The target is a DUF2200 domain-containing protein from the Terrabacteria group.

Target sequence: MGDDLSSVFKKVTRKGRTKEELAEVICWLTQLDTTELEQTITSTQTLAEFFAKIKLNPKANLIKGKVCGIQVEVLADPFLRKVRYLDKLVDELAQGKPMAKVLRT

Starting minibinder sequence: SEEEERDRFIYERMKRLGEKIPEDTEENRKLKKELLEKLDELKKNGYKITKEDASFLLSASDKIIASPIFLNFTVADAIDLYIPAIILADYFQ

A model of the two together, with the target as the first chain:
């Protein structure tokens, strides 16, 4: 009984942390505040439209490495690079990296 | 106006991206539909993921995220895709 409840509590807490962490990563990358992000999420705006009009955090150029077999820092198309930066940060969250390392501060 | 120029720039950018990336295939459209249906189901059941669901989600999300079709997801749907991908990786570590 206690072990089952403890296991369930752990999963629920992690799920809430996952969505919160993802929002934090998106806000860091895009320089949006939480209100502006919420407005984007409740809209019908596509990922392409979203990235077309945002200016990335200047420290995004510190993001290096591969995601989906593609090394993000060498992508020639600057628009596609913005999208792959987010993919890379999400991949780092999925690997379990601490937020202090995911956000390039 | 600046708003009209911005909208035209977005449209032109999306067109150029589509011209340089392989066309959206029937296979990818079917995969997107199946993925979105599964995501909606998982949201309704509190993300209780079966082994079959986990295998599908890992394969489908990697394929979709790498594809130009991902750019046409709404931001909300893209976030909904990322959440189970992160949860699954956490479970299997």
């Amino acid at each position: 009984m206690g072990d089952d409840l403890s296991s369930v509590f752990k999963k629920v807490t992690r799920k809430g942390r996952t969505k919160e962490e993802l929002a934090e990563v998106i806000c860091w990358l895009t320089q949006l505040d939480t209100t502006e992000l919420e407005q984007t999420i409740t809209s019908t705006q596509t990922l392409a439209e979203f990235f077309a009009k945002i200016k990335l955090n200047p420290k995004a150029n510190l993001i290096k490495g591969k995601v989906c077999g593609i090394q993000v820092e060498v992508l020639a198309d600057p628009f596609l690079r913005k999208v792959r930066y987010l993919d890379k940060l999400v991949d780092e969250l999925a690997q379990g990296k601490p937020m202090a390392k995911v956000l390039r501060t | 106006s600046e708003e009209e120029e911005r909208d035209r720039f977005i449209y032109e950018r999306m067109k150029r991206l589509g011209e340089k990336i392989p066309e959206d295939t029937e296979e990818n459209r079917k995969l997107k539909k199946e993925l979105l249906e599964k995501l909606d189901e998982l949201k309704k059941n509190g993300y209780k993921i079966t082994k079959e669901d986990a295998s599908f989600l890992l394969s489908a999300s990697d394929k979709i995220i790498a594809s130009p079709i991902f750019l046409n997801f709404t931001v909300a749907d893209a976030i909904d895709l990322y959440i189970p991908a992160i949860i699954l990786a956490d479970y299997f570590q």

Every structure and every effect on binding here was predicted by computer, and none was measured.

The first mutant combined Ala66Met and Ala89Tyr in the binder. Ala66 made a backbone hydrogen bond to target Arg84, and Ala89 rested on target Ala94. The prediction placed it about level with the parent, the best design so far, which stayed in place until beaten. In a shifted binding mode, Met66 reached target Cys68, Ile70 and Arg84, and Tyr89 added target Gln95. Binder Asp90 stopped packing on target Arg14, perhaps offsetting those gains.

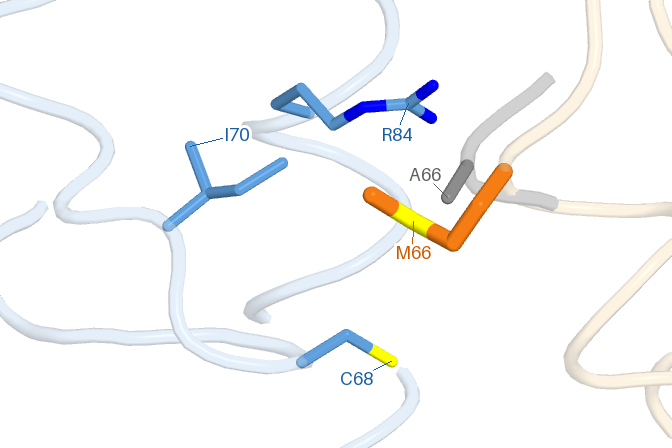
Ala66Met near target Cys68, Ile70 and Arg84, with the old side chain gray, the new one orange and target residues blue. Each close-up shows one of several predicted models, with close polar atoms joined by dashes; the text counts only contacts that most of the models share.

Phe73Gln and Thr74His changed a binder loop, where Phe73 made a backbone hydrogen bond with target Leu47 and Thr74 lay against target Thr44. Predicted binding deteriorated sharply. No reliable complex emerged, so I can only suggest that these side chains disturbed the loop shape that backbone pairing needs.

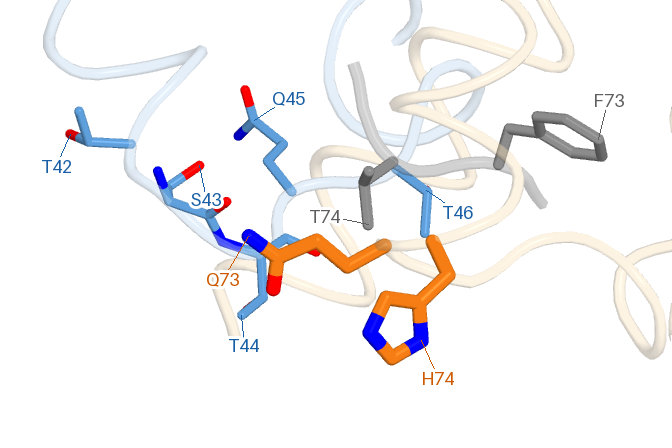
Phe73Gln and Thr74His, overlaid on the parent complex beside target Thr44, Gln45 and Thr46.

Next came Ile65Leu and Ile83Leu. Ile65 had a backbone hydrogen bond to target Arg84 and packed on target Asp87, while Ile83 touched target Lys19. Predicted affinity declined from the parent's. The binder shifted, Leu65 traded both contacts for target Cys68, and Leu83 spread over target Thr18, Lys19 and Leu22. With hydrophobicity so similar, side-chain shape probably mattered at one site or both.

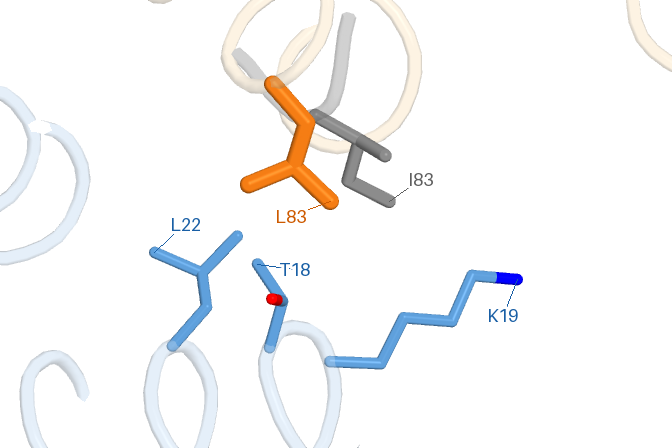
Ile83Leu with target Thr18, Lys19 and Leu22.

Ala76Leu and Ile83Ser both lay in the binder's fifth helix, at residues touching target Ile41 and Lys19, respectively. With them in place, the target was modelled as engaged far worse, and the binder's position was uncertain. Leucine may have crowded a site sized for alanine, or serine may have removed useful nonpolar surface.

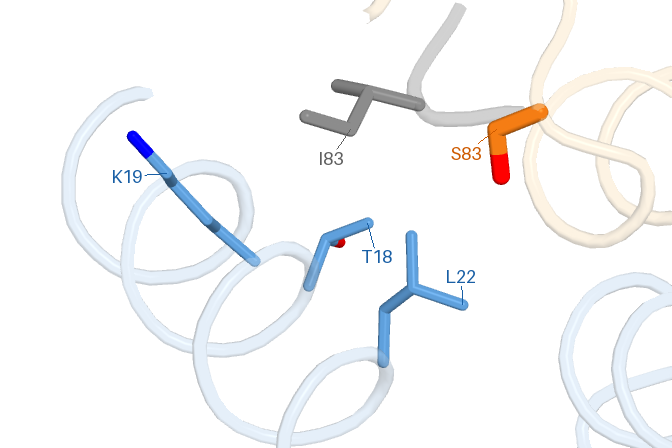
Ile83Ser, superimposed on the parent complex near target Thr18, Lys19 and Leu22.

Ala66His revisited the contact with target Arg84, alongside Leu71Arg. Leu71 paired its backbone with target Ala48 and packed on target Val83. The interface was expected to become neither stronger nor weaker. His66 hydrogen-bonded to Arg84, while Arg71 kept the backbone bond, packed on target Ala48 and Phe79, and formed a salt bridge with target Asp77. The binder moved and its Ile65 lost the bond to Arg84, so gains and losses may have cancelled.

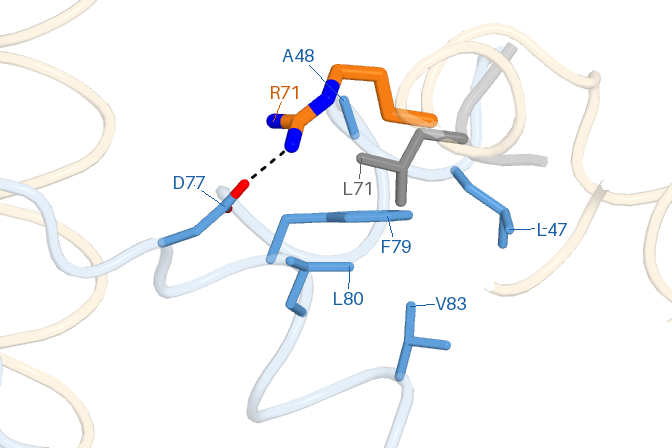
Leu71Arg among target Ala48, Asp77, Phe79 and Val83.

Phe73Lys and Thr74Gly returned to the loop residues contacting target Leu47 and Thr44. The calculation put this mutant far below the parent and gave no dependable complex. Glycine removes a side chain and frees the backbone, while lysine puts charge in place of a hydrophobic ring; either could have unsettled the loop.

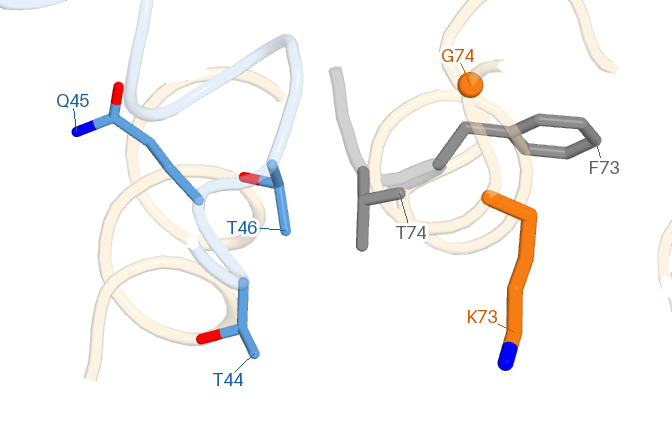
Thr74Gly and Phe73Lys, overlaid on the parent complex near target Thr44, Gln45 and Thr46.

Tyr82Thr was paired with Ala89Leu. Tyr82 packed on target Leu22, Leu86 and Val90 and hydrogen-bonded to target Asp87; Ala89 touched target Ala94. Computed binding fell steeply, with no trustworthy placement. I suspect Tyr82Thr, because position 89 had already accepted a larger residue, and threonine is too short to supply both the ring's packing and its distant hydroxyl.

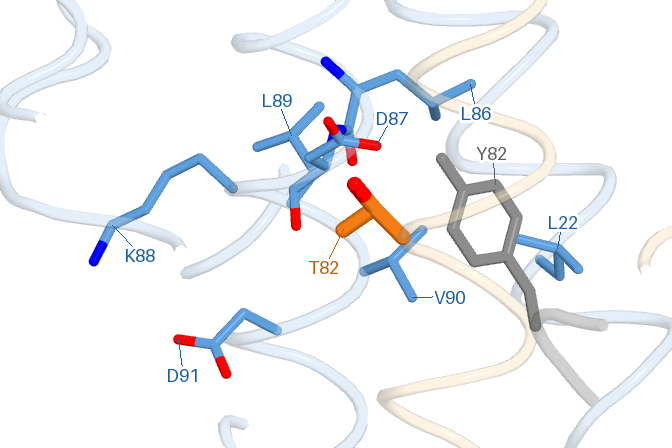
Tyr82Thr, superimposed on the parent complex by target Leu22, Leu86, Asp87 and Val90.

Phe9Arg and Phe70Leu replaced two aromatic residues. Phe9 had no consistent target contact, whereas Phe70 lay on target Leu47. Predicted affinity dropped below the parent's. Arg9 found no stable partner, Leu70 only grazed Leu47, and the shifted binder lost the hydrogen bond from its Ile65 to target Arg84. The smaller side chain plausibly covered Leu47 less well, though Arg9 may have contributed.

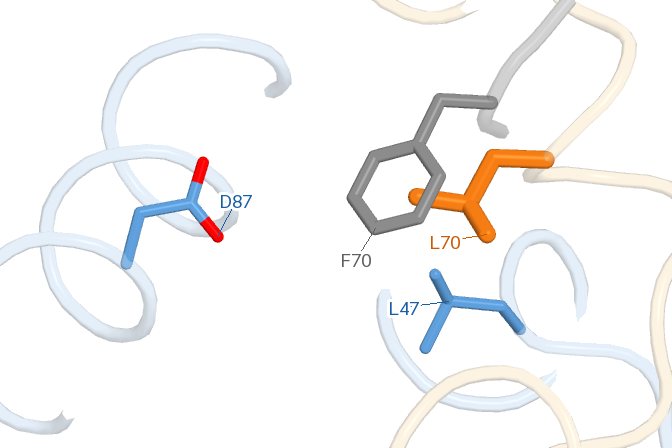
Phe70Leu with target Leu47 and Asp87.

Ile10Val shortened a residue with no regular target contact, and Ala89His enlarged the one on target Ala94. This mutant was predicted to engage the target about as well as the parent. The binder shifted, but Val10 stayed out of contact and His89 still met Ala94, again suggesting spare room at 89.

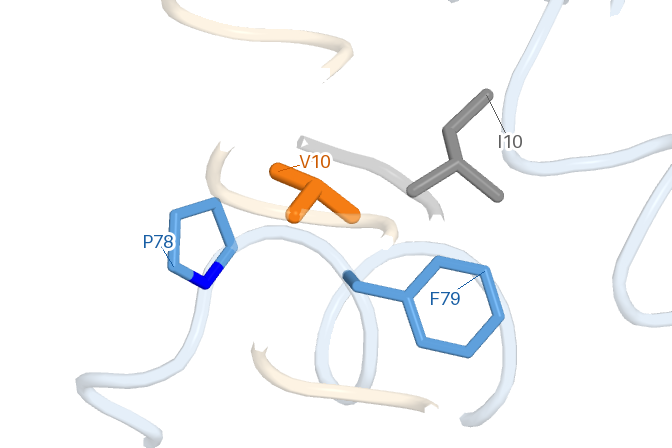
Ile10Val near target Pro78 and Phe79, with the old binder overlaid on the new complex.

In the mutant carrying Asn72His and Tyr91Phe, the original asparagine had just brushed target Thr46 and the tyrosine had packed on target Lys11. The modelled interface was about as strong as before. His72 remained marginal, while Phe91, lacking the hydroxyl, lay on the nonpolar target residues Leu5, Val8 and Phe9. Binder Asp90 lost its packing on target Arg14, possibly balancing the gain.

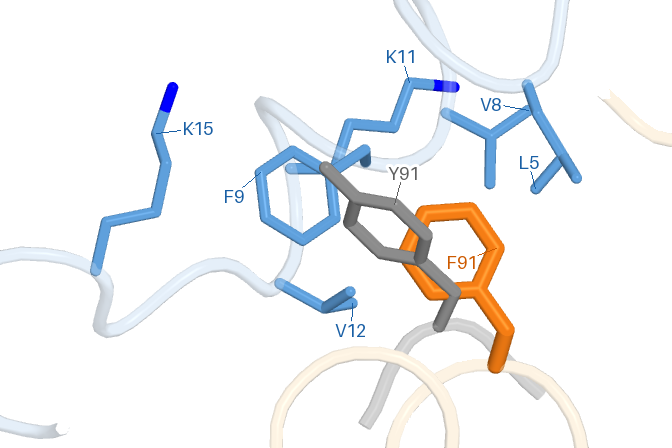
Tyr91Phe near target Leu5, Val8, Phe9 and Lys11.

Thr74Val altered the contact with target Thr44, and Gln93Lys altered the binder's last residue, which scarcely reached target Ala94. The prediction ranked the pair far below the parent, without a credible complex. Valine has nearly threonine's shape but no hydroxyl, so that group may have supported the loop, although I cannot exclude an effect of the lysine.

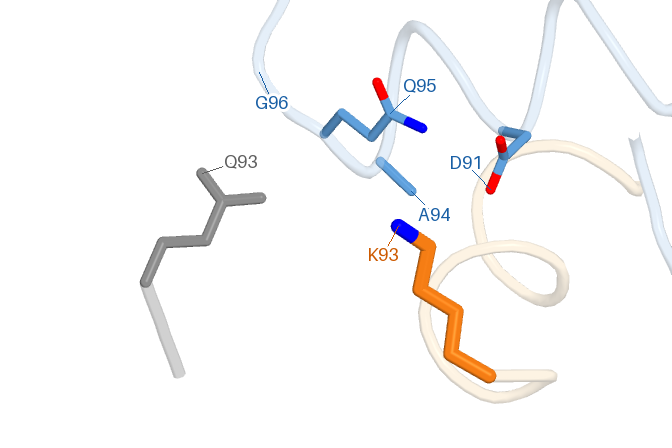
Gln93Lys, overlaid on the parent complex near target Ala94, Gln95 and Gly96.

Phe73Asp and Val75Phe came next. Phe73 shared a backbone bond with target Leu47; Val75 made one with target Gln45 and nestled against target Thr40, Leu47 and Phe50. Predicted binding was much poorer, and the docking was unreliable. A ring may not fit the valine's site, and aspartate may suit the loop badly.

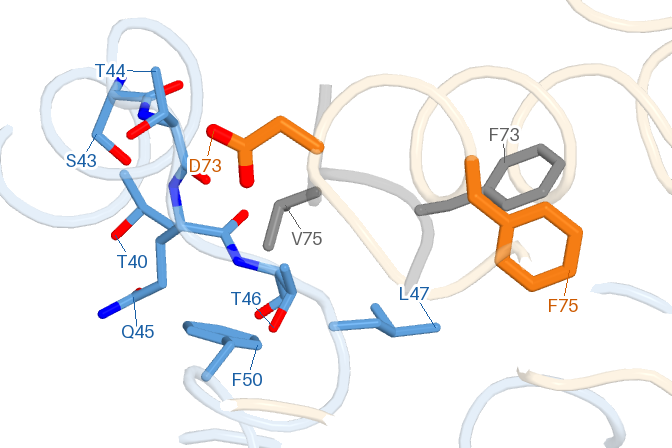
Val75Phe and Phe73Asp, superimposed on the parent complex by target Thr40, Gln45, Leu47 and Phe50.

Arg13Lys changed the binder's salt-bridge partner for target Asp77, while Ala78Glu changed a residue packed on target Leu47. Computed affinity showed a large decline, with no convincing arrangement of the two proteins. Lysine at least preserves the charge, so the likelier cause was a larger, charged glutamate pressed against leucine.

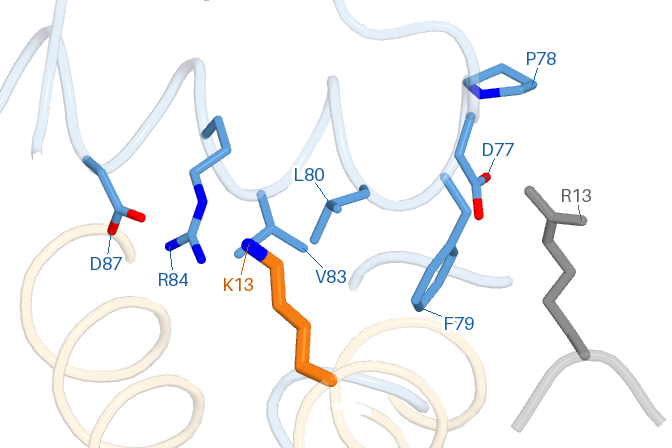
Arg13Lys, overlaid on the parent complex near target Asp77, Phe79 and Leu80.

Leu71Ile and Ile83Trp replaced the residues contacting target Ala48 and Val83, and target Lys19, respectively. The target was predicted to be held less well than by the parent. After a shift, Ile71 made backbone bonds with target Leu47 and Ala48 and packed on Ala48 and Phe79, while Trp83 covered target Arg17, Thr18 and Lys19. These added contacts did not explain the decline, though every mutant replacing binder Ile83 had now fallen short.

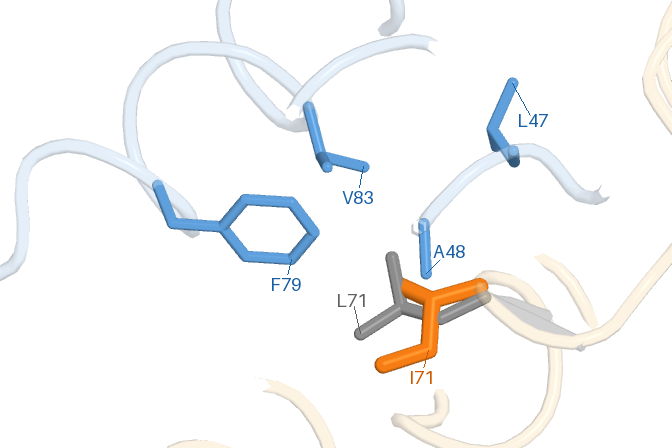
Leu71Ile with target Leu47, Ala48, Phe79 and Val83.

Asp90Leu and Phe92Gln lay near the end of the fifth helix. Asp90 packed and formed a salt bridge with target Arg14, and Phe92 had no persistent target contact. The interface was expected to become stronger, and this mutant became the parent. Leu90 packed on target Ala94, binder Ile87 gained target Thr18, and Gln92 stayed out of contact. Nonpolar packing may have outweighed the lost salt bridge, or glutamine may have better suited a position off the interface.

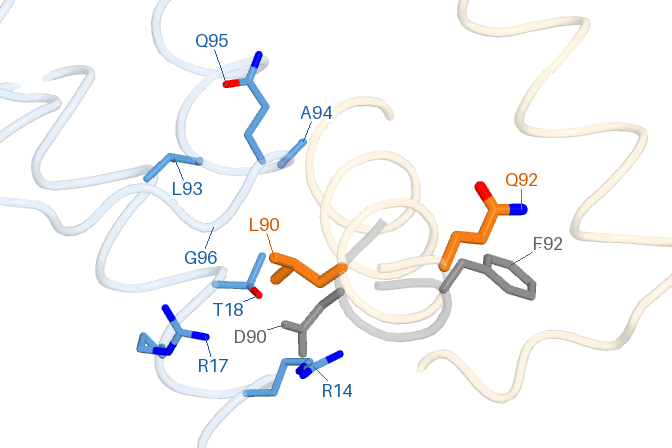
Asp90Leu and Phe92Gln near target Arg14, Thr18, Leu93 and Ala94.

Asp7Glu and Arg8Lys changed two residues in the binder's first helix, neither in lasting contact with the target. The prediction put them level with the new parent, which was retained. Both preserved their charges and stayed off the interface, which probably explains the tie, although binder Tyr91 picked up target Val8.

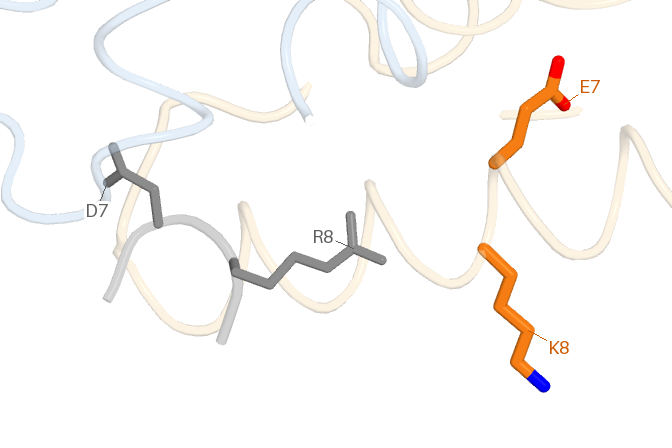
Asp7Glu and Arg8Lys, with the old binder overlaid on the new complex and no target residue close enough to draw.

Thr74Leu and Val75Leu changed the neighbors that packed on target Thr44 and on target Thr40, Leu47 and Phe50. Predicted binding deteriorated greatly, and no position for the binder could be trusted. Both original residues are compact and branch next to the backbone, a shape this junction of loop and helix may require.

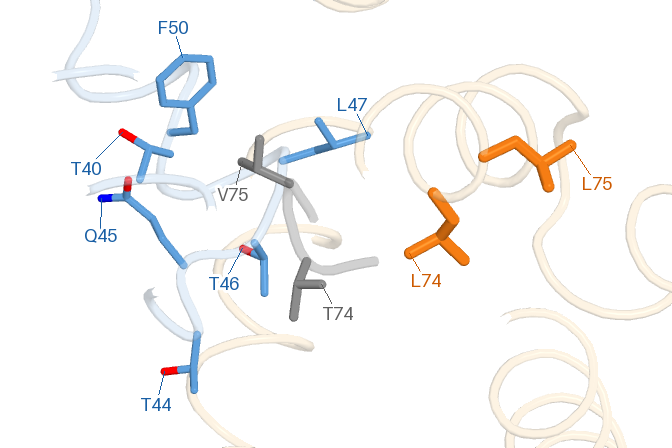
Val75Leu and Thr74Leu, superimposed on the parent complex by target Thr40, Thr44, Leu47 and Phe50.

Tyr47Phe and Phe73Met changed two binder loops. Tyr47 only skimmed target Lys15 and Lys19, and Phe73 made the backbone bond with target Leu47. Predicted affinity improved greatly over the parent's, and both mutations were kept. Phe47 had no sustained target contact, and Met73 preserved the bond. Binder Ile83 gained target Leu22, while binder Gln93 stopped packing on target Gln95. Such modest changes hardly explained the gain; one or both mutations may have improved the binder's internal packing.

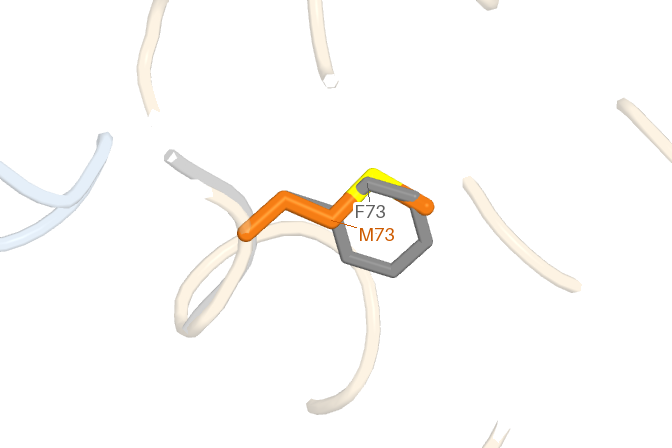
Phe73Met, with no target residue near enough to be shown.

That mutant was the best overall, carrying Tyr47Phe, Phe73Met, Asp90Leu and Phe92Gln. Its complex was confidently modelled, and it was predicted to bind far better than the starting design.

Final sequence: SEEEERDRFIYERMKRLGEKIPEDTEENRKLKKELLEKLDELKKNGFKITKEDASFLLSASDKIIASPIFLNMTVADAIDLYIPAIILALYQQ

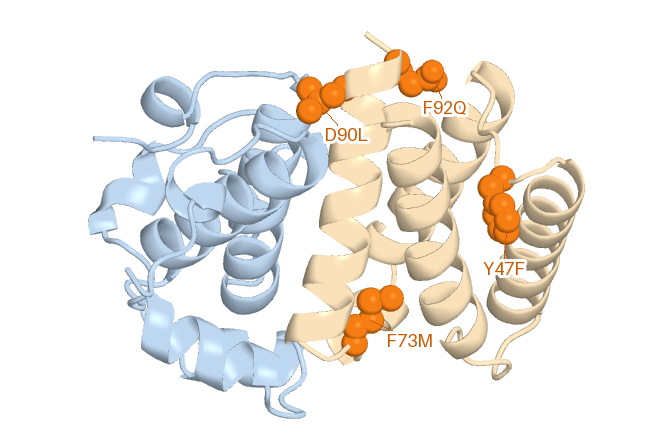
The whole final complex, with the target pale blue, the binder pale orange and the side chains that differ from the start as orange spheres.

So what did this target want? Mutations always came in pairs, which leaves individual assignments tentative, but the predictions favored backbone pairing beside a hydrophobic helix. Binder residues 71, 73 and 75 hydrogen-bonded to the backbone of target Ala48, Leu47 and Gln45. That stretch did best with methionine at 73, threonine at 74 and a compact valine at 75, while Phe70 and a small Ala78 covered target Leu47.

Along the helix, the predictions favored small Ala76 on target Ile41, and aliphatic Ile79, Ile83 and Ile86 across target Thr18, Leu22, Ile26, Val90 and Leu93. Tyr82 supplied both a ring for packing and a hydrogen bond to target Asp87. Leu90 met target Arg14 and Ala94 in the final model, and Ile65 kept its backbone bond to target Arg84. Binder positions 66, 71, 89 and 91 seemed more forgiving.

The changes to avoid, by these predictions, were polar or charged residues at binder position 73, replacements of Thr74 or Ile83, extra bulk at 75 or 76, charge at 78, and smaller side chains at 70 or 82.